# A nanobody against the helix and hairpin of nuclear transport factor 2

A phenylalanine on a strand of the target, fungal nuclear transport factor 2, marked the place where a hairpin met the first helix, and the nanobody lay across both. All structures and binding outcomes described here were computed by a predictive model, not measured.

Target sequence: MEQVAQQFTDYYYTTFDADRSQLAALYRPQSMLTFEGAQTQGAQAIVEKLASLPFQKVQHKVDTRDAQPTGDGQALVVLVTGMLLVDDGQNPLKFSQSFTLLPENGSFYVFNDIFRLNYG

Starting binder: QVQLQESGGGLVQPGGSLRLSCAASGFTVSDYNMSWVRQAPGEGREWVSFIIWDTDFTYYADSVKGRFTIARDNVKNTLYLLMDSLKSDDTAVYYCAKSKGVLNFGPPAYWGQGTQVTVSS

The two are predicted to dock like this:
């Protein structure tokens, strides 16, 4: 489980920081994103939400990563804590993000995605 | 060059067992996500099982869970599918498939030629 979580988060954040429009392939019509309390469902809507975020540059740094099996034991919950820098800012923002990954077609897709900034 | 060669298919009665093999060359099986995918005539592809790169994680479709077992033999560089309690619904061409890269969240890039499994009474 931990190695799958590492593969996923490395791919996710590298892709997010490079070109977050490419993340659509990880989501499905049934996927849901909750970003700072705002819920969005569906692969296209989720990527549009991420693209609309008010920054041009972003860099994620993962501080911790935990993973557990869920569902019938073939699904995975991943919890990430870390920091992100936006638009060459000098003040990192702390975040927490939870993913639920479901197996499909020899890999995983994001079923649930919950993102929160941590304010202290 | 990446090559995948399936074998072990055939005609079997309901309740029977088969072991499919996928001999791999040009890459190390444990470095990639490896899948068994089946396709019955006129139907789409169904991922029956897969194993994630260099982990103990295995997946089984509900239709085969408890009856099929995926395994790999790193010495022989071979992927296996052990099929027990076969049903007529298991009749299909079975393909071995390899992910494109070691970090891969997209569809498989390489497929074998397939081996026919026929379950008939």
């Amino acid at each position: 489980m931990e190695q799958v979580a590492q593969q996923f988060t490395d791919y996710y954040y590298t892709t997010f920081d490079a070109d977050r429009s490419q993340l659509a392939a990880l989501y499905r019509p049934q996927s849901m994103l909750t970003f700072e309390g705002a819920q969005t469902q569906g692969a296209q809507a989720i990527v549009e939400k991420l693209a609309s975020l008010p920054f041009q540059k972003v860099q994620h740094k993962v501080d911790t990563r935990d993973a557990q099996p869920t569902g019938d034991g073939q699904a995975l919950v991943v919890l990430v804590t870390g920091m992100l820098l936006v638009d060459d800012g000098q003040n990192p923002l702390k975040f927490s993000q939870s993913f639920t990954l479901l197996p499909e077609n020899g890999s995983f897709y994001v079923f649930n995605d919950i993102f929160r900034l941590n304010y202290g | 060059q990446v090559q995948l060669q399936e074998s072990g298919g055939g005609l079997v009665q309901p309740g029977g067992s088969l072991r499919l093999s996928c001999a791999a060359s040009g890459f190390t099986v444990s470095d990639y996500n490896m899948s068994w995918v089946r396709q019955a005539p006129g139907e789409g592809r169904e991922w029956v099982s897969f194993i994630i790169w260099d982990t103990d994680f295995t997946y089984y479709a509900d239709s085969v869970k408890g009856r099929f077992t995926i395994a790999r033999d790193n010495v022989k560089n071979t992927l296996y599918l052990l099929m027990d309690s076969l049903k007529s619904d298991d009749t299909a061409v079975y393909y071995c498939a390899k992910s494109k890269g070691v970090l891969n969240f997209g569809p498989p890039a390489y497929w074998g030629q397939g081996t026919q499994v026929t379950v008939s009474s």

Residues are numbered sequentially along each chain, not by an antibody scheme.

At the start, the binder's Trp47 and Phe50 covered the target's hairpin turn, from Pro103 to Ser107. The binder's CDR2 loop lay against the beginning of the first helix, while its Phe105, in CDR3, nestled among the target's Gln7, Phe8, Tyr11 and Leu26. Each mutant was made from the running best and compared with it.

## The loops beside the first helix

With p.Trp53Leu, computed binding went up. This CDR2 position rested against the target's Gln7 both before and after, and the binder's nearby Thr55 gained a contact with the target's Val4. The smaller side chain may have let the loop settle closer to the helix. This mutant became the running best.

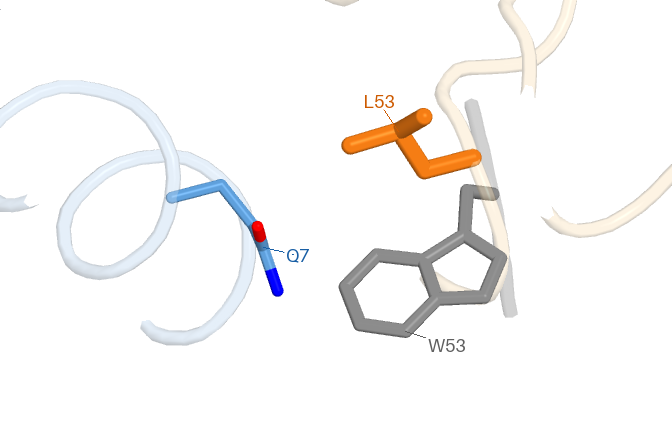
The p.Trp53Leu replacement, with the old side chain in gray, the new one in orange and the target's Gln7 in blue. These views use one predicted model apiece and draw its polar contacts as dashes; the description keeps to bonds found in a majority of the models.

The CDR3 replacement p.Asn104Val left computed binding about the same. Valine kept the hydrogen bond to the target's Ser107, understandably, since it came from the binder's backbone. Both Val104 and its neighbour Phe105 gained contact with the target's Gln7, but this brought no clear benefit, and the running best stayed.

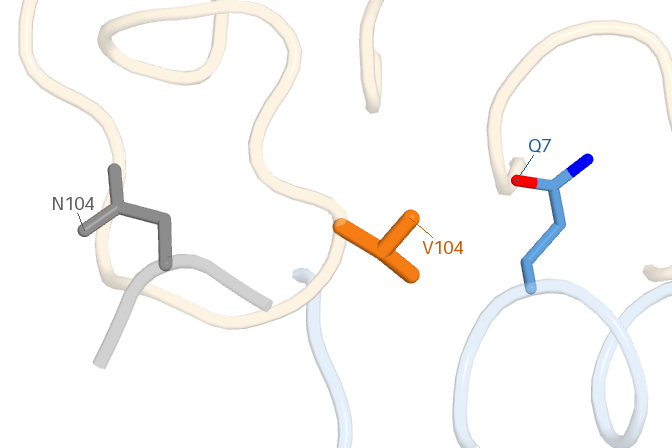
The p.Asn104Val replacement beside the target's Gln7, with the old binder laid onto the new pose.

## The surface facing the hairpin

The mutant p.Ser35Arg/p.Asp54Glu was far less likely to bind, by the model. The binder's Ser35, in CDR1, had only grazed the target's Gly106, as its Asp54, in CDR2, had grazed the target's Gln3. The mutant could not be placed reliably and was dropped. A long, charged arginine may have lacked room beside the turn, though its effect could not be separated from the glutamate's.

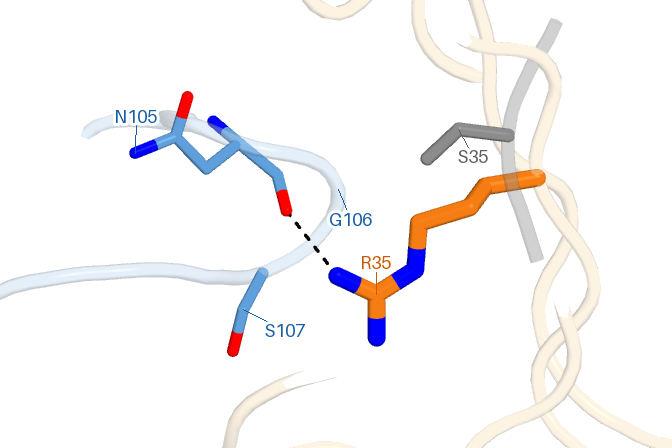
The p.Ser35Arg replacement with the target's Asn105, Gly106 and Ser107.

On its own, p.Phe50Asn sent computed binding sharply down. The ring at the base of CDR2 had lain against the target's Pro103, Gly106 and Ser107, and with asparagine no dependable arrangement emerged. Proline and glycine offer a shallow surface that suits an aromatic face, and a small polar amide probably could not cover it. Phenylalanine stayed.

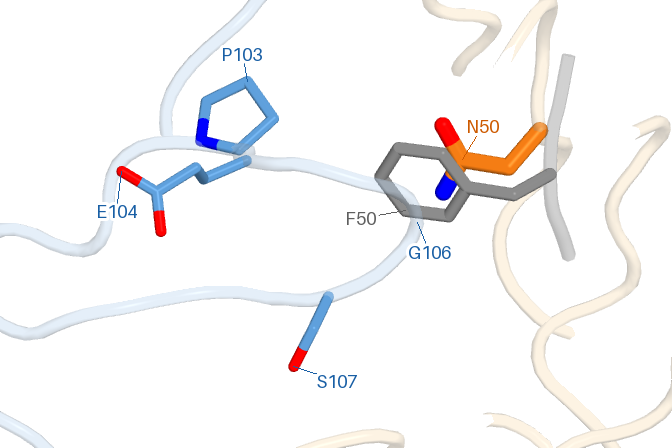
The p.Phe50Asn replacement with the target's Pro103, Glu104, Gly106 and Ser107.

For p.Phe50Gln/p.Leu103Glu, computed binding fell steeply. The pair removed the same ring along with a CDR3 leucine that had leaned on the target's Tyr11, and the modelled complex was too uncertain to read. Two hydrophobic contact residues had become polar, although the previous mutant suggested that losing the ring could have been enough. Neither replacement was kept.

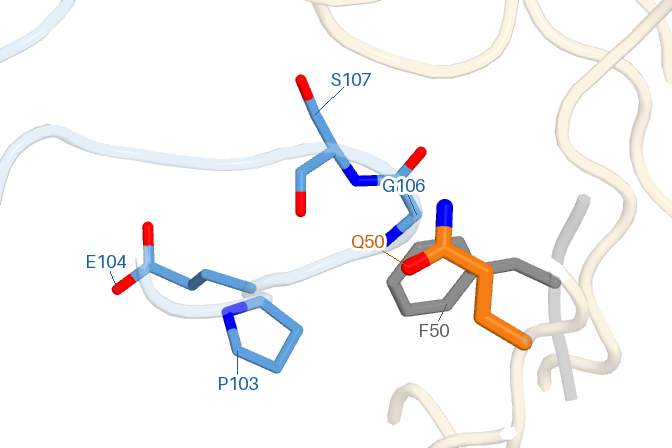
The p.Phe50Gln replacement beside the target's Pro103, Glu104, Gly106 and Ser107.

## CDR3 and CDR2 along the helices

By the model, p.Leu103Ile/p.Phe105Pro was about as likely to bind as the running best. Isoleucine kept the contact with the target's Tyr11 and also reached Gln7. In the running best, the binder's Phe105 had met the target's Leu26 and Phe108, whereas proline met Ala25 and Leu26. The binder also lost the backbone hydrogen bond from its Asn104 to the target's Ser107, and the contact between its Phe57 and the target's Val4. Gains may have offset losses, and the pair was not carried forward.

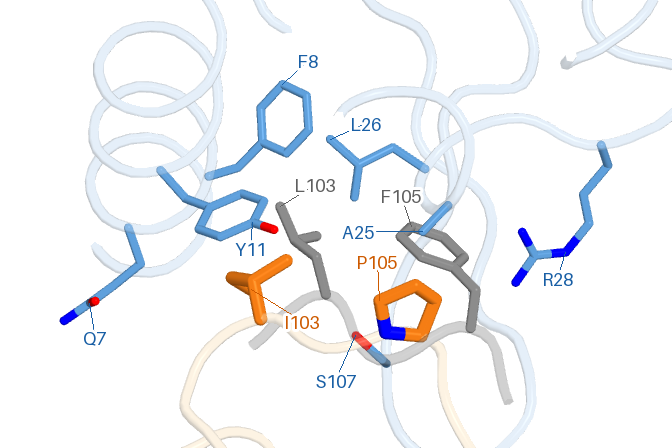
The p.Leu103Ile/p.Phe105Pro pair among target residues including Gln7, Tyr11, Ala25 and Leu26.

In CDR2, p.Thr55Ser/p.Phe57Asp raised computed binding. Threonine had touched the target's Gln3 and Val4, while serine found no lasting partner. Phenylalanine had spread over the target's Met1, Val4, Gln74 and Phe108, while aspartate formed a hydrogen bond to the backbone of Met1.

The whole binder shifted. Its Asn33 traded a hydrogen bond with the backbone of the target's Gly106 for one with Gln7, and its Trp47 gained the target's Pro103 and Glu104. Meanwhile, its Ile52 and Leu53 drew away from the target's Phe108 and Gln7, respectively. The new seating plausibly outweighed the lost hydrophobic contact, but neither replacement could be credited alone. Both entered the running best.

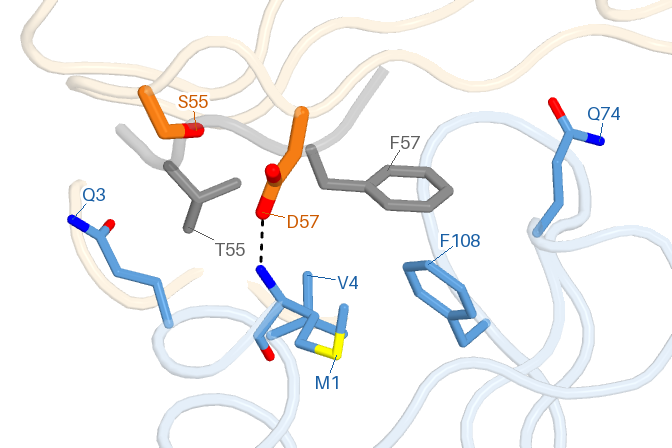
The p.Thr55Ser/p.Phe57Asp pair with the target's Met1, Gln3, Val4, Gln74 and Phe108.

Computed binding went down with p.Ile52Leu/p.Leu53Arg, also in CDR2. Isoleucine had sat firmly against the target's Val4, which leucine only brushed. Arginine skimmed the target's Gln7, much as its predecessor had, and the binder's Asn33 lost its hydrogen bond to that residue. Either the altered branching or the long charged side chain could have disturbed the fit, and the pair was set aside.

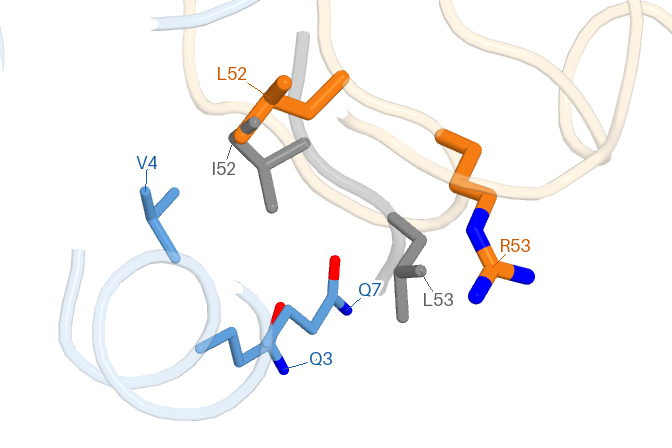
The p.Ile52Leu/p.Leu53Arg pair with the target's Gln3, Val4 and Gln7.

## Where CDR1 meets CDR2

The pair p.Asn33Ser/p.Phe50Thr made the nanobody much less likely to bind, by the model. Its Asn33 had supplied the hydrogen bond to the target's Gln7, and its Phe50 had covered the target's Pro103, Gly106, Ser107 and Phe108. With both side chains shortened, no trustworthy placement was found. This fitted a need for a large hydrophobic group at binder position 50, though the serine's share remained unknown. The running best was unchanged.

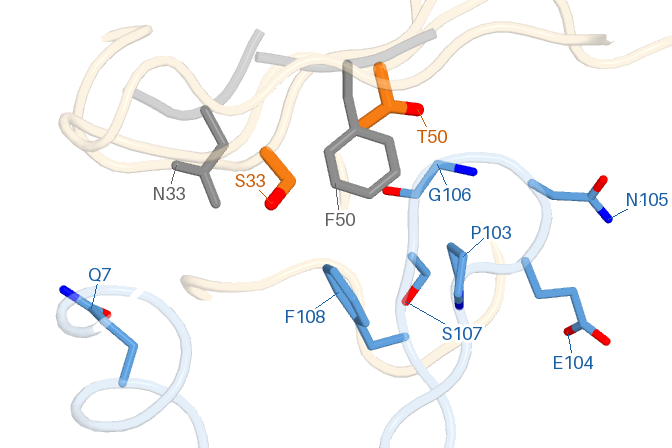
The p.Asn33Ser/p.Phe50Thr pair with the target's Gln7 and its stretch from Pro103 to Phe108.

After p.Asp31Asn/p.Leu53Gly, computed binding went up. Binder position 31, in CDR1, had no persistent contact in either form. Leucine at position 53 had only skirted the target's Gln3 and Gln7, and glycine stayed marginally in reach of Gln3. The contacts did not explain the gain, which might have come from a freer loop or the loss of a negative charge. Both replacements were carried forward.

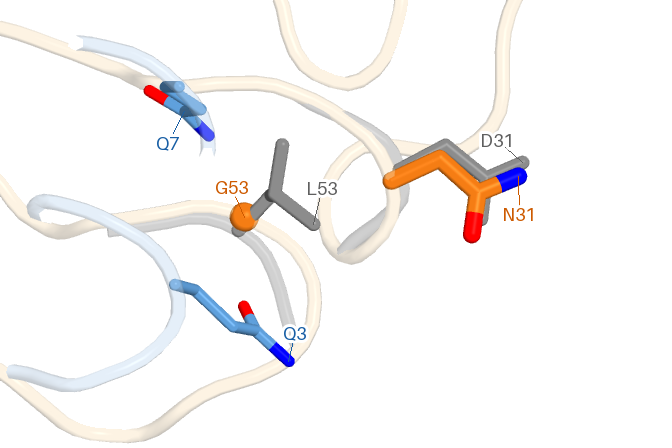
The p.Asp31Asn/p.Leu53Gly pair with the target's Gln3 and Gln7.

The CDR2 mutant p.Asp54Asn was more likely to bind, by the model. Old and new side chains alike made only glancing contact with the target's Gln3, so no new interaction accounted for this. Asparagine has nearly the shape of aspartate without its charge, and the target has more acidic than basic residues, which made reduced repulsion a reasonable guess. The replacement joined the running best.

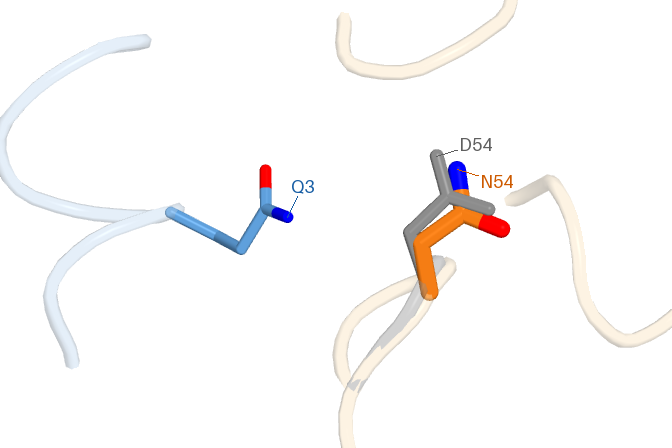
The p.Asp54Asn replacement near the target's Gln3.

## The hairpin and its flanks

With p.Phe50Leu, computed binding dropped. Where the ring had spanned the target's Pro103, Gly106, Ser107 and Phe108, leucine reached only Gly106. The binder's Trp47 exchanged the target's Glu104 for Gly106, and its Tyr59 and Pro108 lost the target's Pro103 and Asn105, respectively. The fall was milder than in the mutants with polar residues here, although those came from earlier backgrounds. Hydrophobicity seemed to do part of the job and the ring's breadth the rest, and phenylalanine was retained.

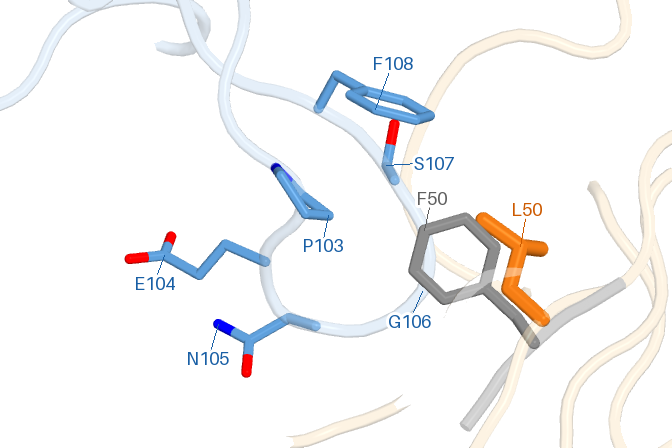
The p.Phe50Leu replacement with the target's residues from Pro103 to Phe108.

In CDR3, p.Phe105Leu lowered computed binding. Leucine kept the target's Gln7, Phe8 and Phe108 but gave up Tyr11 and Leu26. The backbone of the binder's Gly106 also lost its hydrogen bond to the target's Ser107, while the binder's Lys65 gained contact with the target's Gln74. A ring was not necessarily essential, since proline had been tolerated here alongside p.Leu103Ile. That earlier mutant had still touched the target's Tyr11 and Leu26, so covering this patch may have been what mattered. The running best kept Phe105.

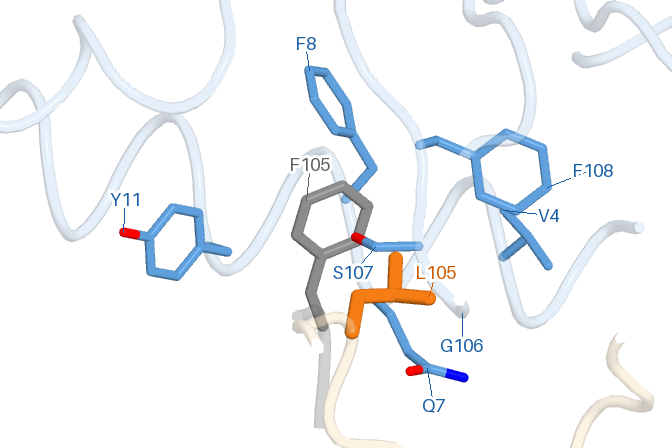
The p.Phe105Leu replacement among target residues including Gln7, Phe8, Tyr11 and Phe108.

Computed binding held roughly steady with p.Thr58Ser/p.Asn104Val. Binder position 58, in CDR2, remained at the fringe of the target's Gln74, and position 104, in CDR3, at the fringe of the target's Gln7. Neither side chain appeared to contribute much, and neither replacement was adopted.

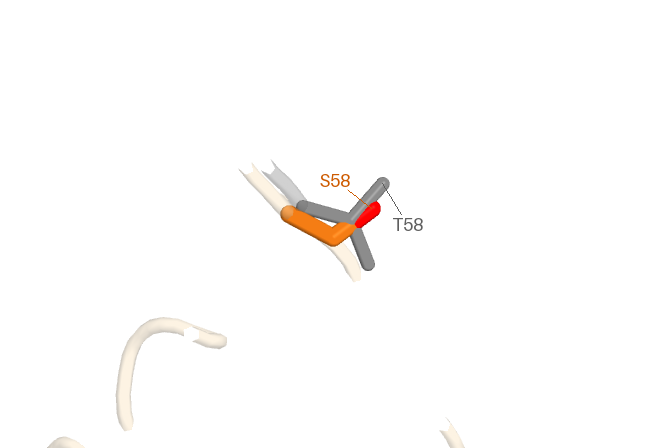
The p.Thr58Ser replacement, with no target residue near enough to be drawn.

The model rated p.Asp57Gly/p.Gly106Ala far less likely to bind. Glycine at binder position 57 lost the hydrogen bond to the backbone of the target's Met1. Alanine in CDR3 lost the backbone hydrogen bond to the target's Ser107, only lightly touching that residue and Asn105. The binder's Asn33 also switched from the target's Gln7 back to the backbone of the target's Gly106. Losing anchors in both loops probably loosened the fit, but the cost could not be divided between them. The pair was discarded.

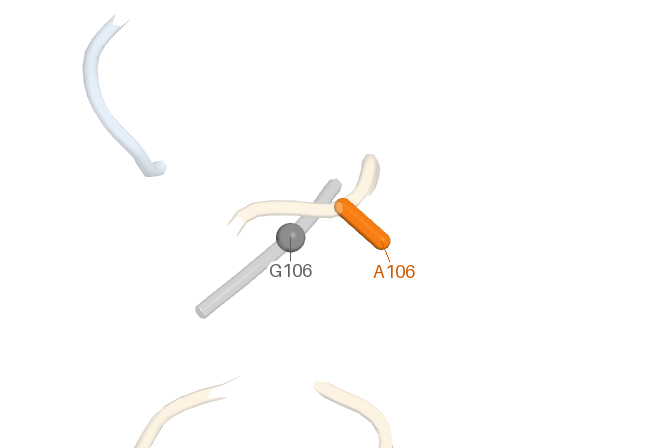
The p.Gly106Ala replacement, with the old binder laid onto the new pose and no target residue near enough to be drawn.

## The whole interface

The best design in the series carried p.Asp31Asn/p.Trp53Gly/p.Asp54Asn/p.Thr55Ser/p.Phe57Asp. By the model, it was far more likely to bind than the start, and its interface was predicted with confidence.

Final binder: QVQLQESGGGLVQPGGSLRLSCAASGFTVSNYNMSWVRQAPGEGREWVSFIIGNSDDTYYADSVKGRFTIARDNVKNTLYLLMDSLKSDDTAVYYCAKSKGVLNFGPPAYWGQGTQVTVSS

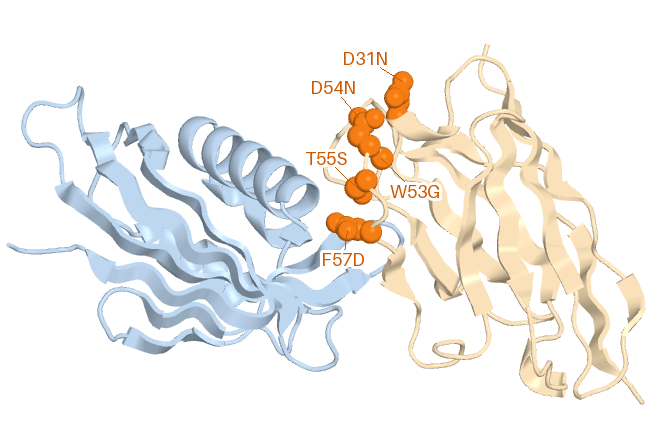
The final complex, with the target in pale blue, the binder in pale orange and the side chains that differ from the start as orange spheres.

The predictions favored a broad aromatic side chain at binder position 50, over the target's hairpin, and phenylalanine over leucine at position 105, against the helices. They also favored designs that kept the binder's Ile52 against the target's Val4 and preserved hydrogen bonds from its Asn33, Asp57 and Gly106 to the target's Gln7, Met1 and Ser107, respectively, although those positions were changed only in pairs. The binder's Trp47, Tyr59, Tyr60 and Pro108, with a salt bridge from its Lys65 to the target's Asp72, completed the interface but were never varied.

At the binder's rim, the favored designs had small or uncharged residues at positions 31, 53, 54 and 55, while position 104 accepted asparagine or valine. The predictions argued most clearly against a polar residue at position 50. Less certainly, because the evidence came from paired replacements, they argued against arginine at binder positions 35 and 53, and against giving up Asp57 and Gly106 together.